# Designing a minibinder against a phosphatase-like domain

The target is a beta-lactamase hydrolase-like protein phosphatase-like domain-containing protein from Alphaproteobacteria. Its site combines a largely nonpolar helical surface with loops carrying glycine, proline and charged residues.

Target sequence: MSDFRFVTESLSVSPQVDPADMARAAAQGFVLVINNRPDGEDPGQPSSASVEAAARAAGMDYLHVPVRGGPTPDQVEIMRAAFEAAGGPVLAFCRSGTRSIVTWSIGQALAGVDRETLVAQGYAAGYDLSGVLPA

Starting binder, 86 residues: EKITFEEFKKEALKEFDYLMERLKNGDKEERRKYAKELYKLLYAYFIAGYNAGFPLKDLNDFYKELLNAVVEEVGDPDFFDNYFGQ

The predicted pose of the binder on its target:
Amino acid sequence: MSDFRFVTESLSVSPQVDPADMARAAAQGFVLVINNRPDGEDPGQPSSASVEAAARAAGMDYLHVPVRGGPTPDQVEIMRAAFEAAGGPVLAFCRSGTRSIVTWSIGQALAGVDRETLVAQGYAAGYDLSGVLPA
Amino acid sequence: EKITFEEFKKEALKEFDYLMERLKNGDKEERRKYAKELYKLLYAYFIAGYNAGFPLKDLNDFYKELLNAVVEEVGDPDFFDNYFGQ
Repeated sequence: MSDFRFVTESLSVSPQVDPADMARAAAQGFVLVINNRPDGEDPGQPSSASVEAAARAAGMDYLHVPVRGGPTPDQVEIMRAAFEAAGGPVLAFCRSGTRSIVTWSIGQALAGVDRETLVAQGYAAGYDLSGVLPA
Repeated sequence: EKITFEEFKKEALKEFDYLMERLKNGDKEERRKYAKELYKLLYAYFIAGYNAGFPLKDLNDFYKELLNAVVEEVGDPDFFDNYFGQ
């Protein structure tokens, strides 16, 4: 049972989810699930395909943006476009939620949101963004 | 008045090369420190370059090259998650 961590009205992040969690995500009003985790990182890791099937069966859209070693500028922009198009709250996950919230936060910085706001939102969700976001 | 993309890259590479040298030659604790500073540098330059109006394709090509070099030198696929999110 995964912990969906509130970041903003538009985004919650989570550690790795199971396909069984998708019905709960839909019931909470999420409209899009974004997977920021490459397949095959750990034994027993649910595949992106299995989570996608469950997300779509629950009525949500799904996007796989696998981040390896930190997000690239292209991935930051793909995530920004996805948030703009979603029309409702997004659930993003990776192994711990870290890559998901970092990728989102860099996109927010590009959109002009100040560092202090983003660091505070990260802390409230259980993440320390101060080490990755420039002053 | 405004710097060119070539000048922007030269400044970024100067700082990158300095930190990368420290990363390569550091002990375990120093390697963690400089890897974290390299990631912060990369995102600082991405944001600064974007705000300066350089095309995203050019920034992406440059940044991907530097990011790949950091990832290879660090060698730990879990580094980002272990040292930035908590």

All structures and outcomes here are computed rather than measured, and real binding may differ. Edits always refer to the binder, and each design builds on the best design so far.

## 1. K40W/F46V/N60R

Binder Lys40 lies near target Arg115, Phe46 nestles against target Pro73, Val76, Ile106 and Leu110, and Asn60 hydrogen-bonds to target Asp74. Does K40W/F46V/N60R compromise binding?

Prediction: Yes, severely. In a shifted pose, Trp40 gains nonpolar contacts and Arg60 pairs with target Asp74, but Val46 only grazes target Leu110. Losing the phenylalanine's packing may outweigh those gains.

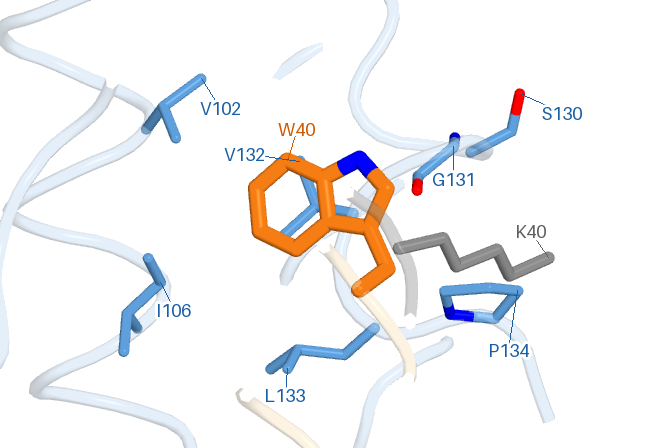
K40W beside target Val102, Ile106 and Val132, with the old side chain gray, the new one orange and the target blue. The close-ups each come from a single predicted structure, whose polar contacts are dashed; the discussion ignores those that don't recur across predictions.

## 2. N60H

Asn60, in the binder's third helix, touches target Pro73 and hydrogen-bonds to Asp74's backbone and side chain. Would N60H make binding worse or better?

Prediction: Much worse. No reliable binding pose emerges, suggesting that histidine's ring fits poorly where the compact amide sits.

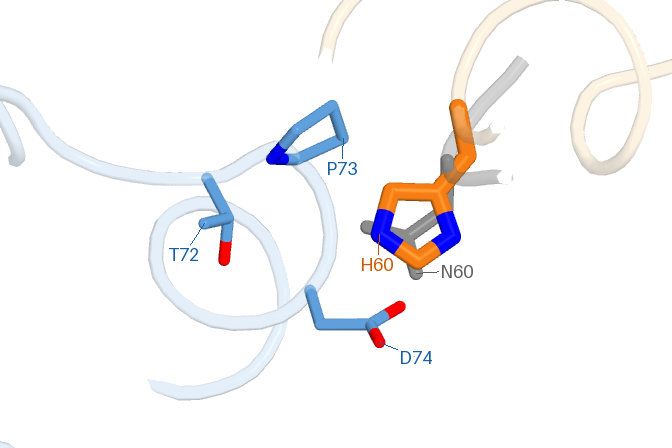
N60H beside target Thr72, Pro73 and Asp74.

## 3. K40L/Y50I/N60H

Binder Lys40, Tyr50 and Asn60 face target Arg115, Leu110 and Asp74, respectively. Is K40L/Y50I/N60H neutral?

Prediction: No, it is very detrimental. The binder's placement is again uncertain, which N60H alone could explain.

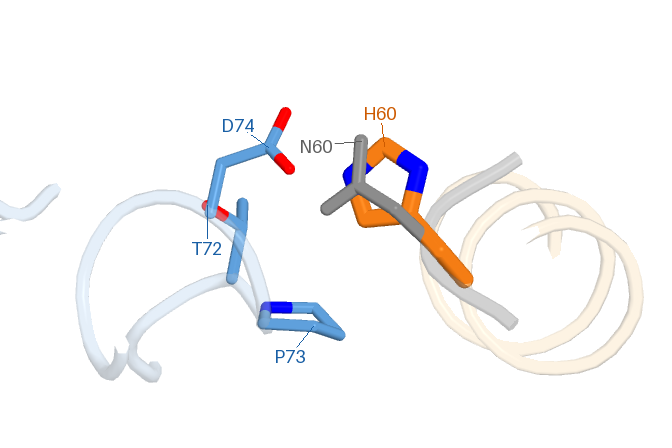
N60H with target Thr72, Pro73 and Asp74.

## 4. I47R/V71I/F80I

Binder Ile47 contacts target Ile106, Leu110 and Pro134, Val71 meets target Gly69, and Phe80 spans target Gly69–Pro71, Thr98, Arg99 and Val102. Suppose I47R/V71I/F80I is introduced: what happens?

Prediction: Binding weakens greatly. Ile71 keeps its contact, but Arg47 barely engages and Ile80 covers less surface. Charge at a nonpolar patch and the lost ring may both contribute.

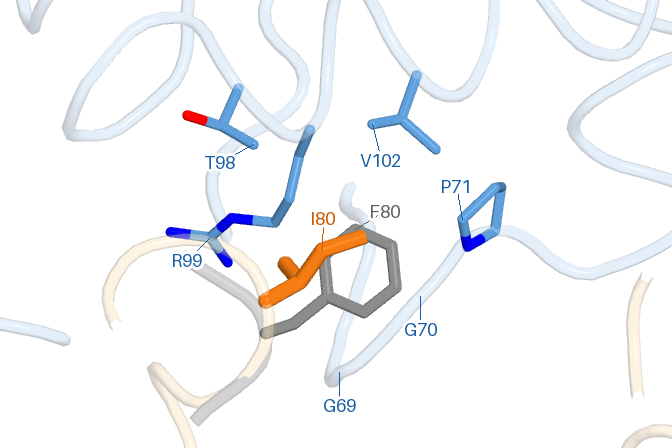
F80I beside target Gly69, Arg99 and Val102.

## 5. Y39L/Y43V/K64T

Binder Tyr39 and Tyr43 hydrogen-bond to the target backbone at Gly69 and Pro71, while Lys64 rests on target Thr72. Does Y39L/Y43V/K64T cost anything?

Prediction: Binding roughly holds, and the edits are not kept. Both bonds vanish, but Val43 meets target Ile106 and Pro134, and binder Asp78 pairs with target Arg95, perhaps compensating.

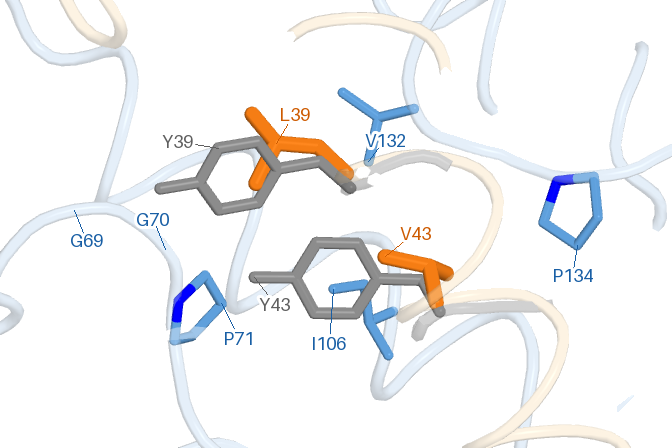
Y39L/Y43V with target Gly69, Pro71, Ile106 and Pro134.

## 6. D81L

Asp81, in the binder's fourth helix, forms a salt bridge with target Arg99. Does D81L compromise binding?

Prediction: No, it strengthens it, and D81L is carried forward. Leu81 has no stable target partner, so its contacts do not explain the gain. The effect may be indirect, as binder Tyr39 now bonds to target Gly70 and Phe84 reaches target Val102.

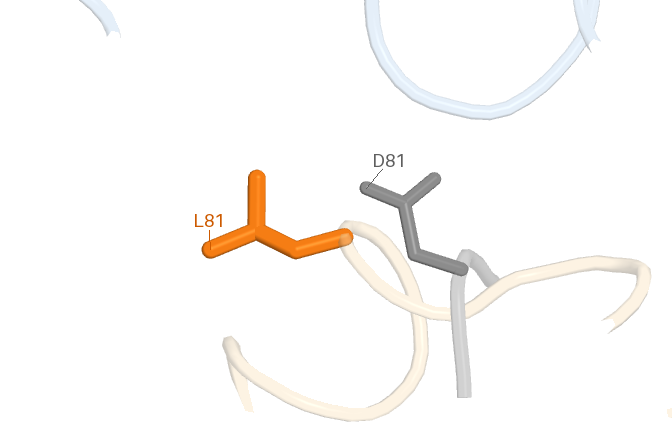
D81L, with the old binder overlaid on the new pose and no target residue within drawing range.

## 7. R22K/N51K/V71H

Binder Arg22 and Val71 have no lasting target contacts here, and Asn51 brushes target Leu110. Would R22K/N51K/V71H make binding worse or better?

Prediction: Better, and all three edits are kept. Lys51 skims target Ala109, Leu110 and Gly112, while Lys22 and His71 find no steady partner. These faint contacts leave the cause unclear.

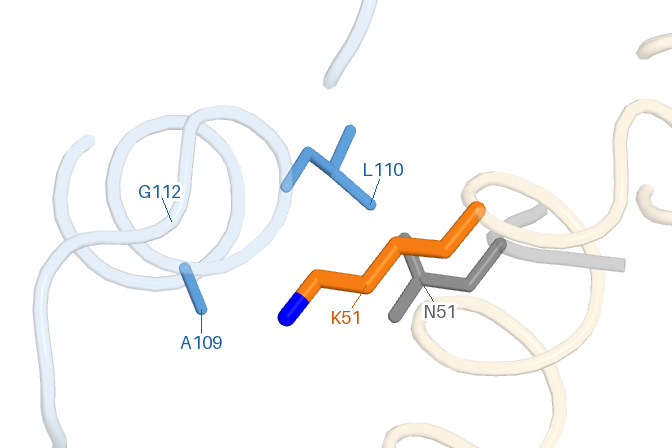
N51K beside target Ala109, Leu110 and Gly112.

## 8. D78N/L81D/G85K

Binder Asp78 lacks a steady target partner, Leu81 now touches target Arg68, and Gly85's backbone hydrogen-bonds to target Arg95. Is D78N/L81D/G85K neutral?

Prediction: No, it is detrimental. Asn78, Asp81 and Lys85 meet target Arg95, Arg99 and Tyr127, respectively. However, the binder shifts and its Lys40 leaves target Val132 and Leu133, a possible source of the loss.

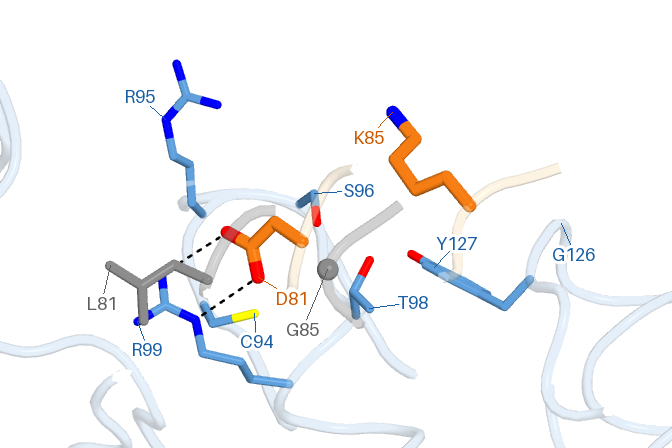
L81D/G85K near target Arg95, Arg99 and Tyr127, with the old binder overlaid on the new pose.

## 9. G85K

Gly85, in the binder's tail, bonds to target Arg95 through its backbone. Suppose G85K is introduced alone: what happens?

Prediction: Binding weakens. Lys85 puts a positive charge near that arginine, so repulsion is a plausible reason.

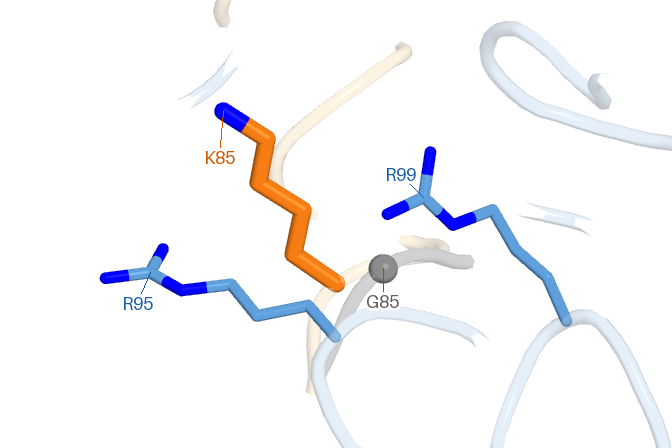
G85K beside target Arg95 and Arg99.

## 10. L81D

Binder Leu81 leans on target Arg68. Does the reversal L81D cost anything by itself?

Prediction: Yes, a great deal. The salt bridge to target Arg99 returns, but the pose moves and binder Lys40 and Leu56 lose packing. The bridge may come at the expense of fit elsewhere.

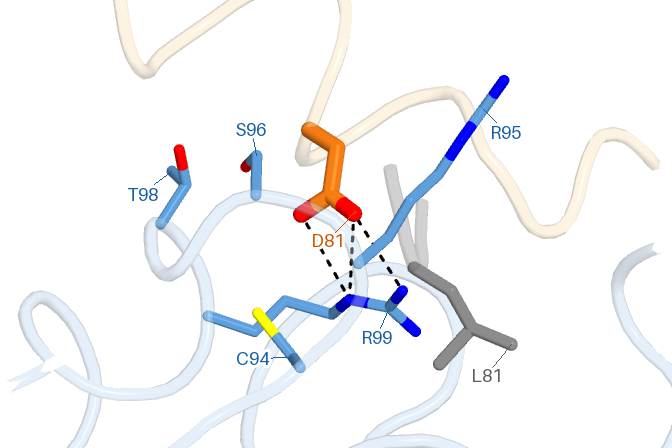
L81D near target Arg95 and Arg99, with the old binder overlaid on the new pose.

## 11. K40I/F46S/L81P

Binder Lys40 lies along target Gly131–Leu133, Phe46 covers the nonpolar patch around target Val76, and Leu81 meets target Arg68. Does K40I/F46S/L81P compromise binding?

Prediction: Yes, heavily, leaving no dependable pose. Serine may leave the patch uncovered and proline may disrupt the fourth helix, though the edits cannot be separated.

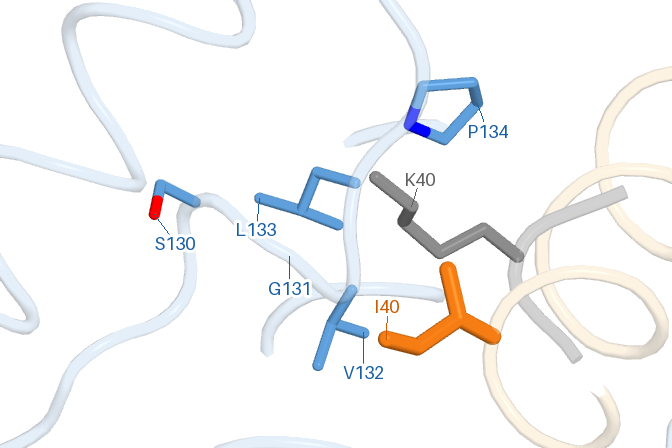
K40I beside target Ser130–Pro134.

## 12. F46L/F80V/Q86W

Binder Phe46 covers that same patch, Phe80 lies on target Gly69 and Gly70, and Gln86's backbone bonds to target Ser96. Would F46L/F80V/Q86W make binding worse or better?

Prediction: Far worse. Leu46 retains only target Pro73, Val80 disengages, and Trp86 makes only glancing contacts. The smaller side chains probably cannot replace the two rings.

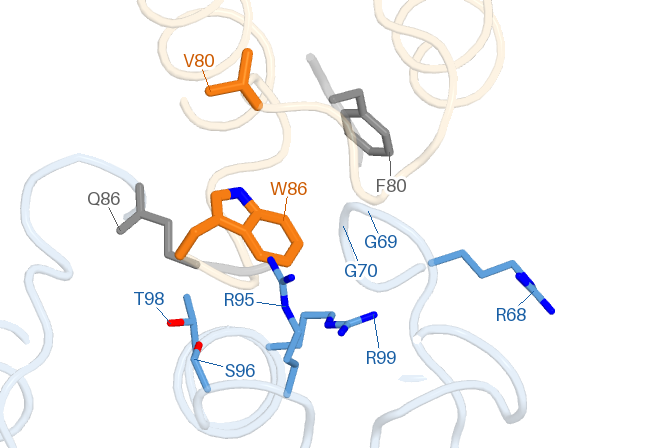
F80V/Q86W with target Gly69, Gly70, Arg95 and Ser96.

## 13. N60Q/K64G/F84Y

Binder Asn60 bonds to target Asp74, Lys64 grazes target Thr72, and Phe84 contacts target Gly69, Gly70, Val102 and Val132. Is N60Q/K64G/F84Y neutral?

Prediction: No, it is highly detrimental, and the pose becomes uncertain. Glutamine may be too long, glycine may loosen the helix, or tyrosine's hydroxyl may suit its nonpolar surroundings poorly.

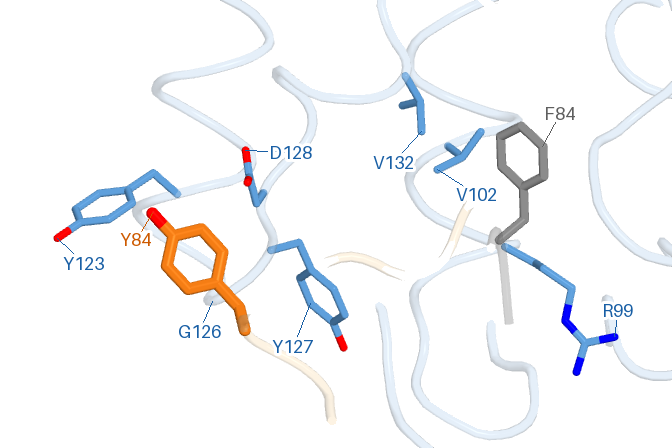
F84Y overlaid on the earlier pose, near target Val102, Asp128 and Val132.

## 14. F16Y/K51N/Y63L

Binder Phe16 has no stable target contact, Lys51 skims target Leu110, and Tyr63 bonds to target Pro71's backbone while touching Thr72 and Pro73. Suppose F16Y/K51N/Y63L is introduced: what happens?

Prediction: Binding changes little, and the best design so far stands. Leu63 keeps only target Pro73, while the shifted pose pairs binder Asp78 with target Arg95, possibly offsetting the lost bond.

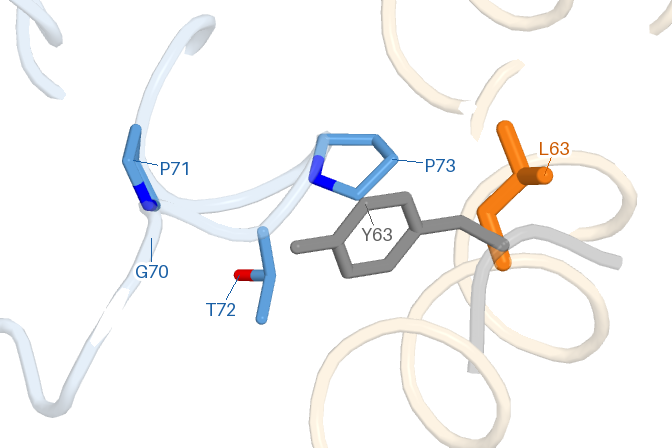
Y63L beside target Gly70–Pro73.

## 15. I47F/L56Y/Y63F

Binder Ile47 contacts target Ala109, Leu110 and Pro134, Leu56 meets target Pro73 and Glu77, and Tyr63 bonds to target Pro71. Does I47F/L56Y/Y63F cost anything?

Prediction: Yes, binding drops sharply. Phe47 and Tyr56 find new contacts, but Phe63 disengages and binder Lys40 loses packing. The added bulk may push the binder into a poorer position.

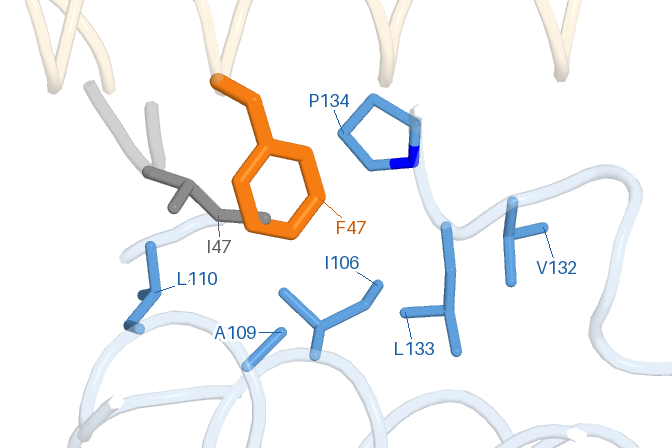
I47F beside target Ile106, Ala109, Leu110 and Pro134.

## 16. Y83N/F84S/Q86D

Binder Tyr83 and Phe84 both touch target Val132, while Tyr83 and Gln86 hydrogen-bond to target Gly131 and Ser96. Does Y83N/F84S/Q86D compromise binding?

Prediction: Yes, it weakens. The pose shifts and none of the new residues holds onto the target, plausibly because small polar groups cannot reproduce aromatic packing.

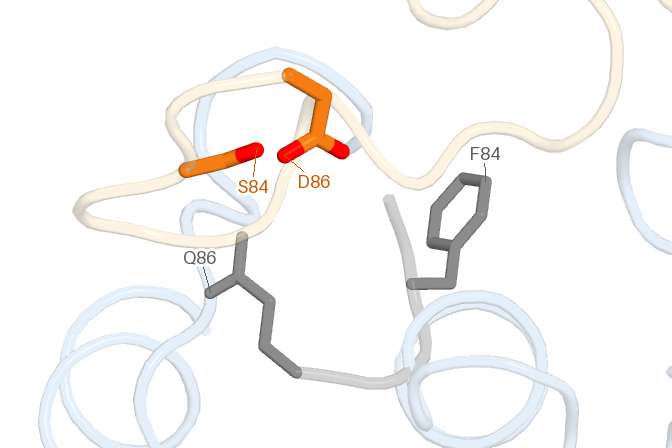
F84S/Q86D, with the old binder overlaid on the new pose and no target residue within drawing range.

## 17. K40S

Lys40, in the binder's second helix, lies against target Gly131–Leu133, near the similarly charged Arg115. Would K40S make binding worse or better?

Prediction: Much worse. Serine scarcely reaches that loop. Here, lysine's long chain seems worth more than relief from charge repulsion.

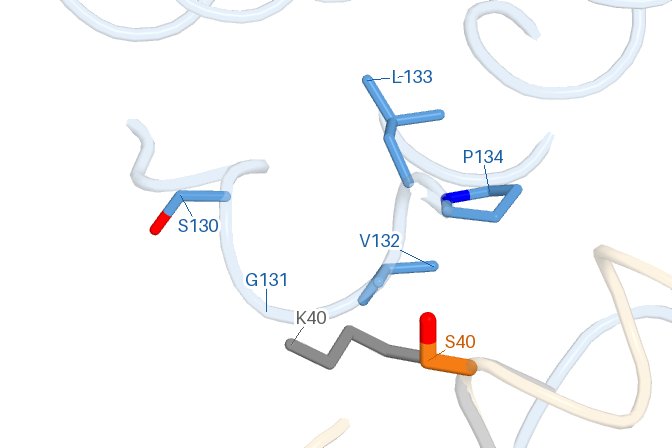
K40S beside target Ser130–Pro134.

## 18. N60D/Y63L/L81D

Binder Asn60 and Tyr63 bond to target Asp74 and Pro71, and Leu81 touches target Arg68. Is N60D/Y63L/L81D neutral?

Prediction: No, it is beneficial, and all three edits are kept. Asp60 preserves the bond to target Asp74's backbone, Leu63 rests on target Pro73, and in a shifted pose binder Asp78 and Asp81 pair with target Arg95 and Arg99. Since L81D alone is harmful, its effect apparently depends on the accompanying edits, and no single one can take the credit.

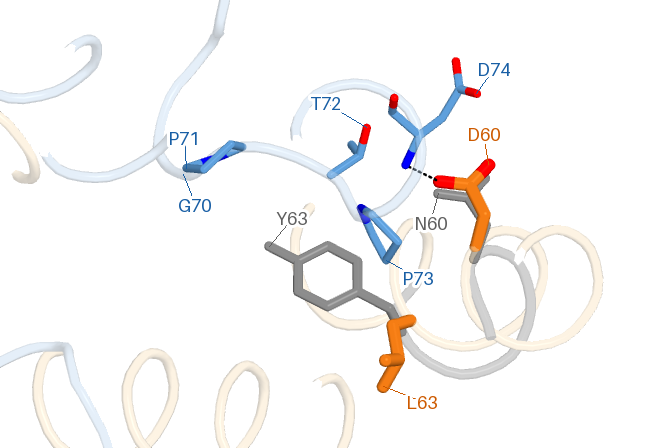
N60D/Y63L beside target Gly70–Asp74.

## 19. K40S/N82D/G85K

Binder Lys40 now rests on target Pro134, Asn82 has no steady target partner, and Gly85 shares a backbone hydrogen bond with target Asp128. Suppose K40S/N82D/G85K is introduced: what happens?

Prediction: Binding stays about level, and the edits are not kept. Ser40 and Lys85 make only faint contacts, while Asp82 pairs with target Arg95. That bridge may compensate, or Lys40 and Gly85 may matter less in this pose.

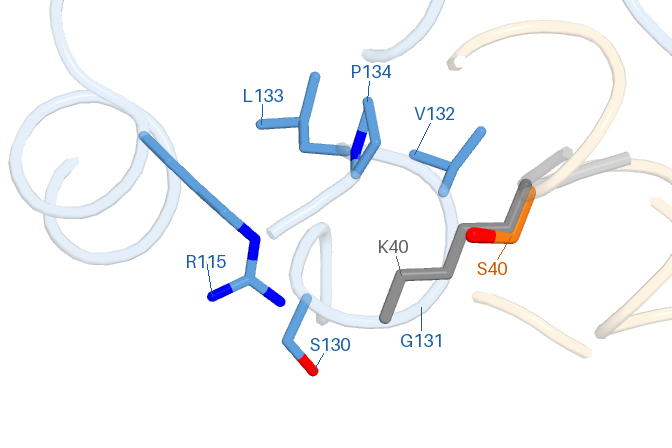
K40S with target Arg115 and Ser130–Pro134.

## What this target wants

The best overall is design 18, predicted to bind far better than the start. It carries R22K/N51K/N60D/Y63L/V71H, with position 81 back at aspartate.

Final sequence: EKITFEEFKKEALKEFDYLMEKLKNGDKEERRKYAKELYKLLYAYFIAGYKAGFPLKDLDDFLKELLNAVHEEVGDPDFFDNYFGQ

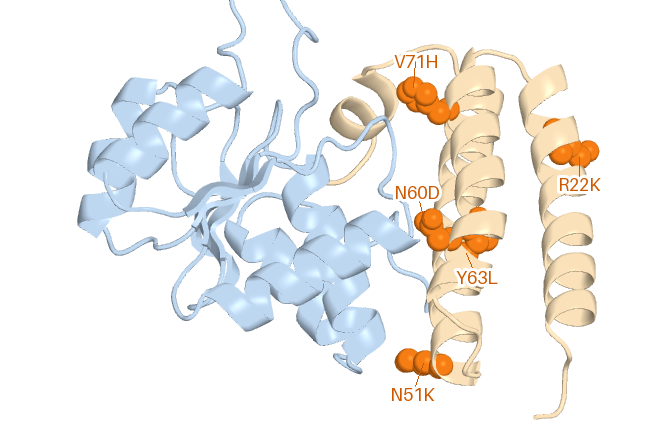
The final complex, with the target pale blue, the binder pale orange and side chains that differ from the start as orange spheres.

The predictions favor a nonpolar core, with binder Phe46, Ile47, Leu56 and Leu63 covering the surface around target Pro73, Ile106 and Leu110. They also favor rings at binder positions 80 and 84, against the target's glycine loop and Val132. Every design replacing Phe46, Ile47, Phe80 or Phe84 fares worse, although always alongside other edits. Binder Tyr39 and Tyr43 appear more replaceable.

At the edges, the predictions favor a short hydrogen-bonding residue at binder position 60, asparagine or aspartate, facing target Asp74's backbone. In the final pose, binder Asp78 and Asp81 complement target Arg95 and Arg99, while lysine at binder position 40 and glycine at 85 remain the safer choices.

They argue against histidine at 60, smaller residues at 46 or 80, and probably charge or extra bulk at 47. Avoid counting on a salt bridge alone: the same pairing of binder Asp81 with target Arg99 accompanies both predicted losses and a predicted gain.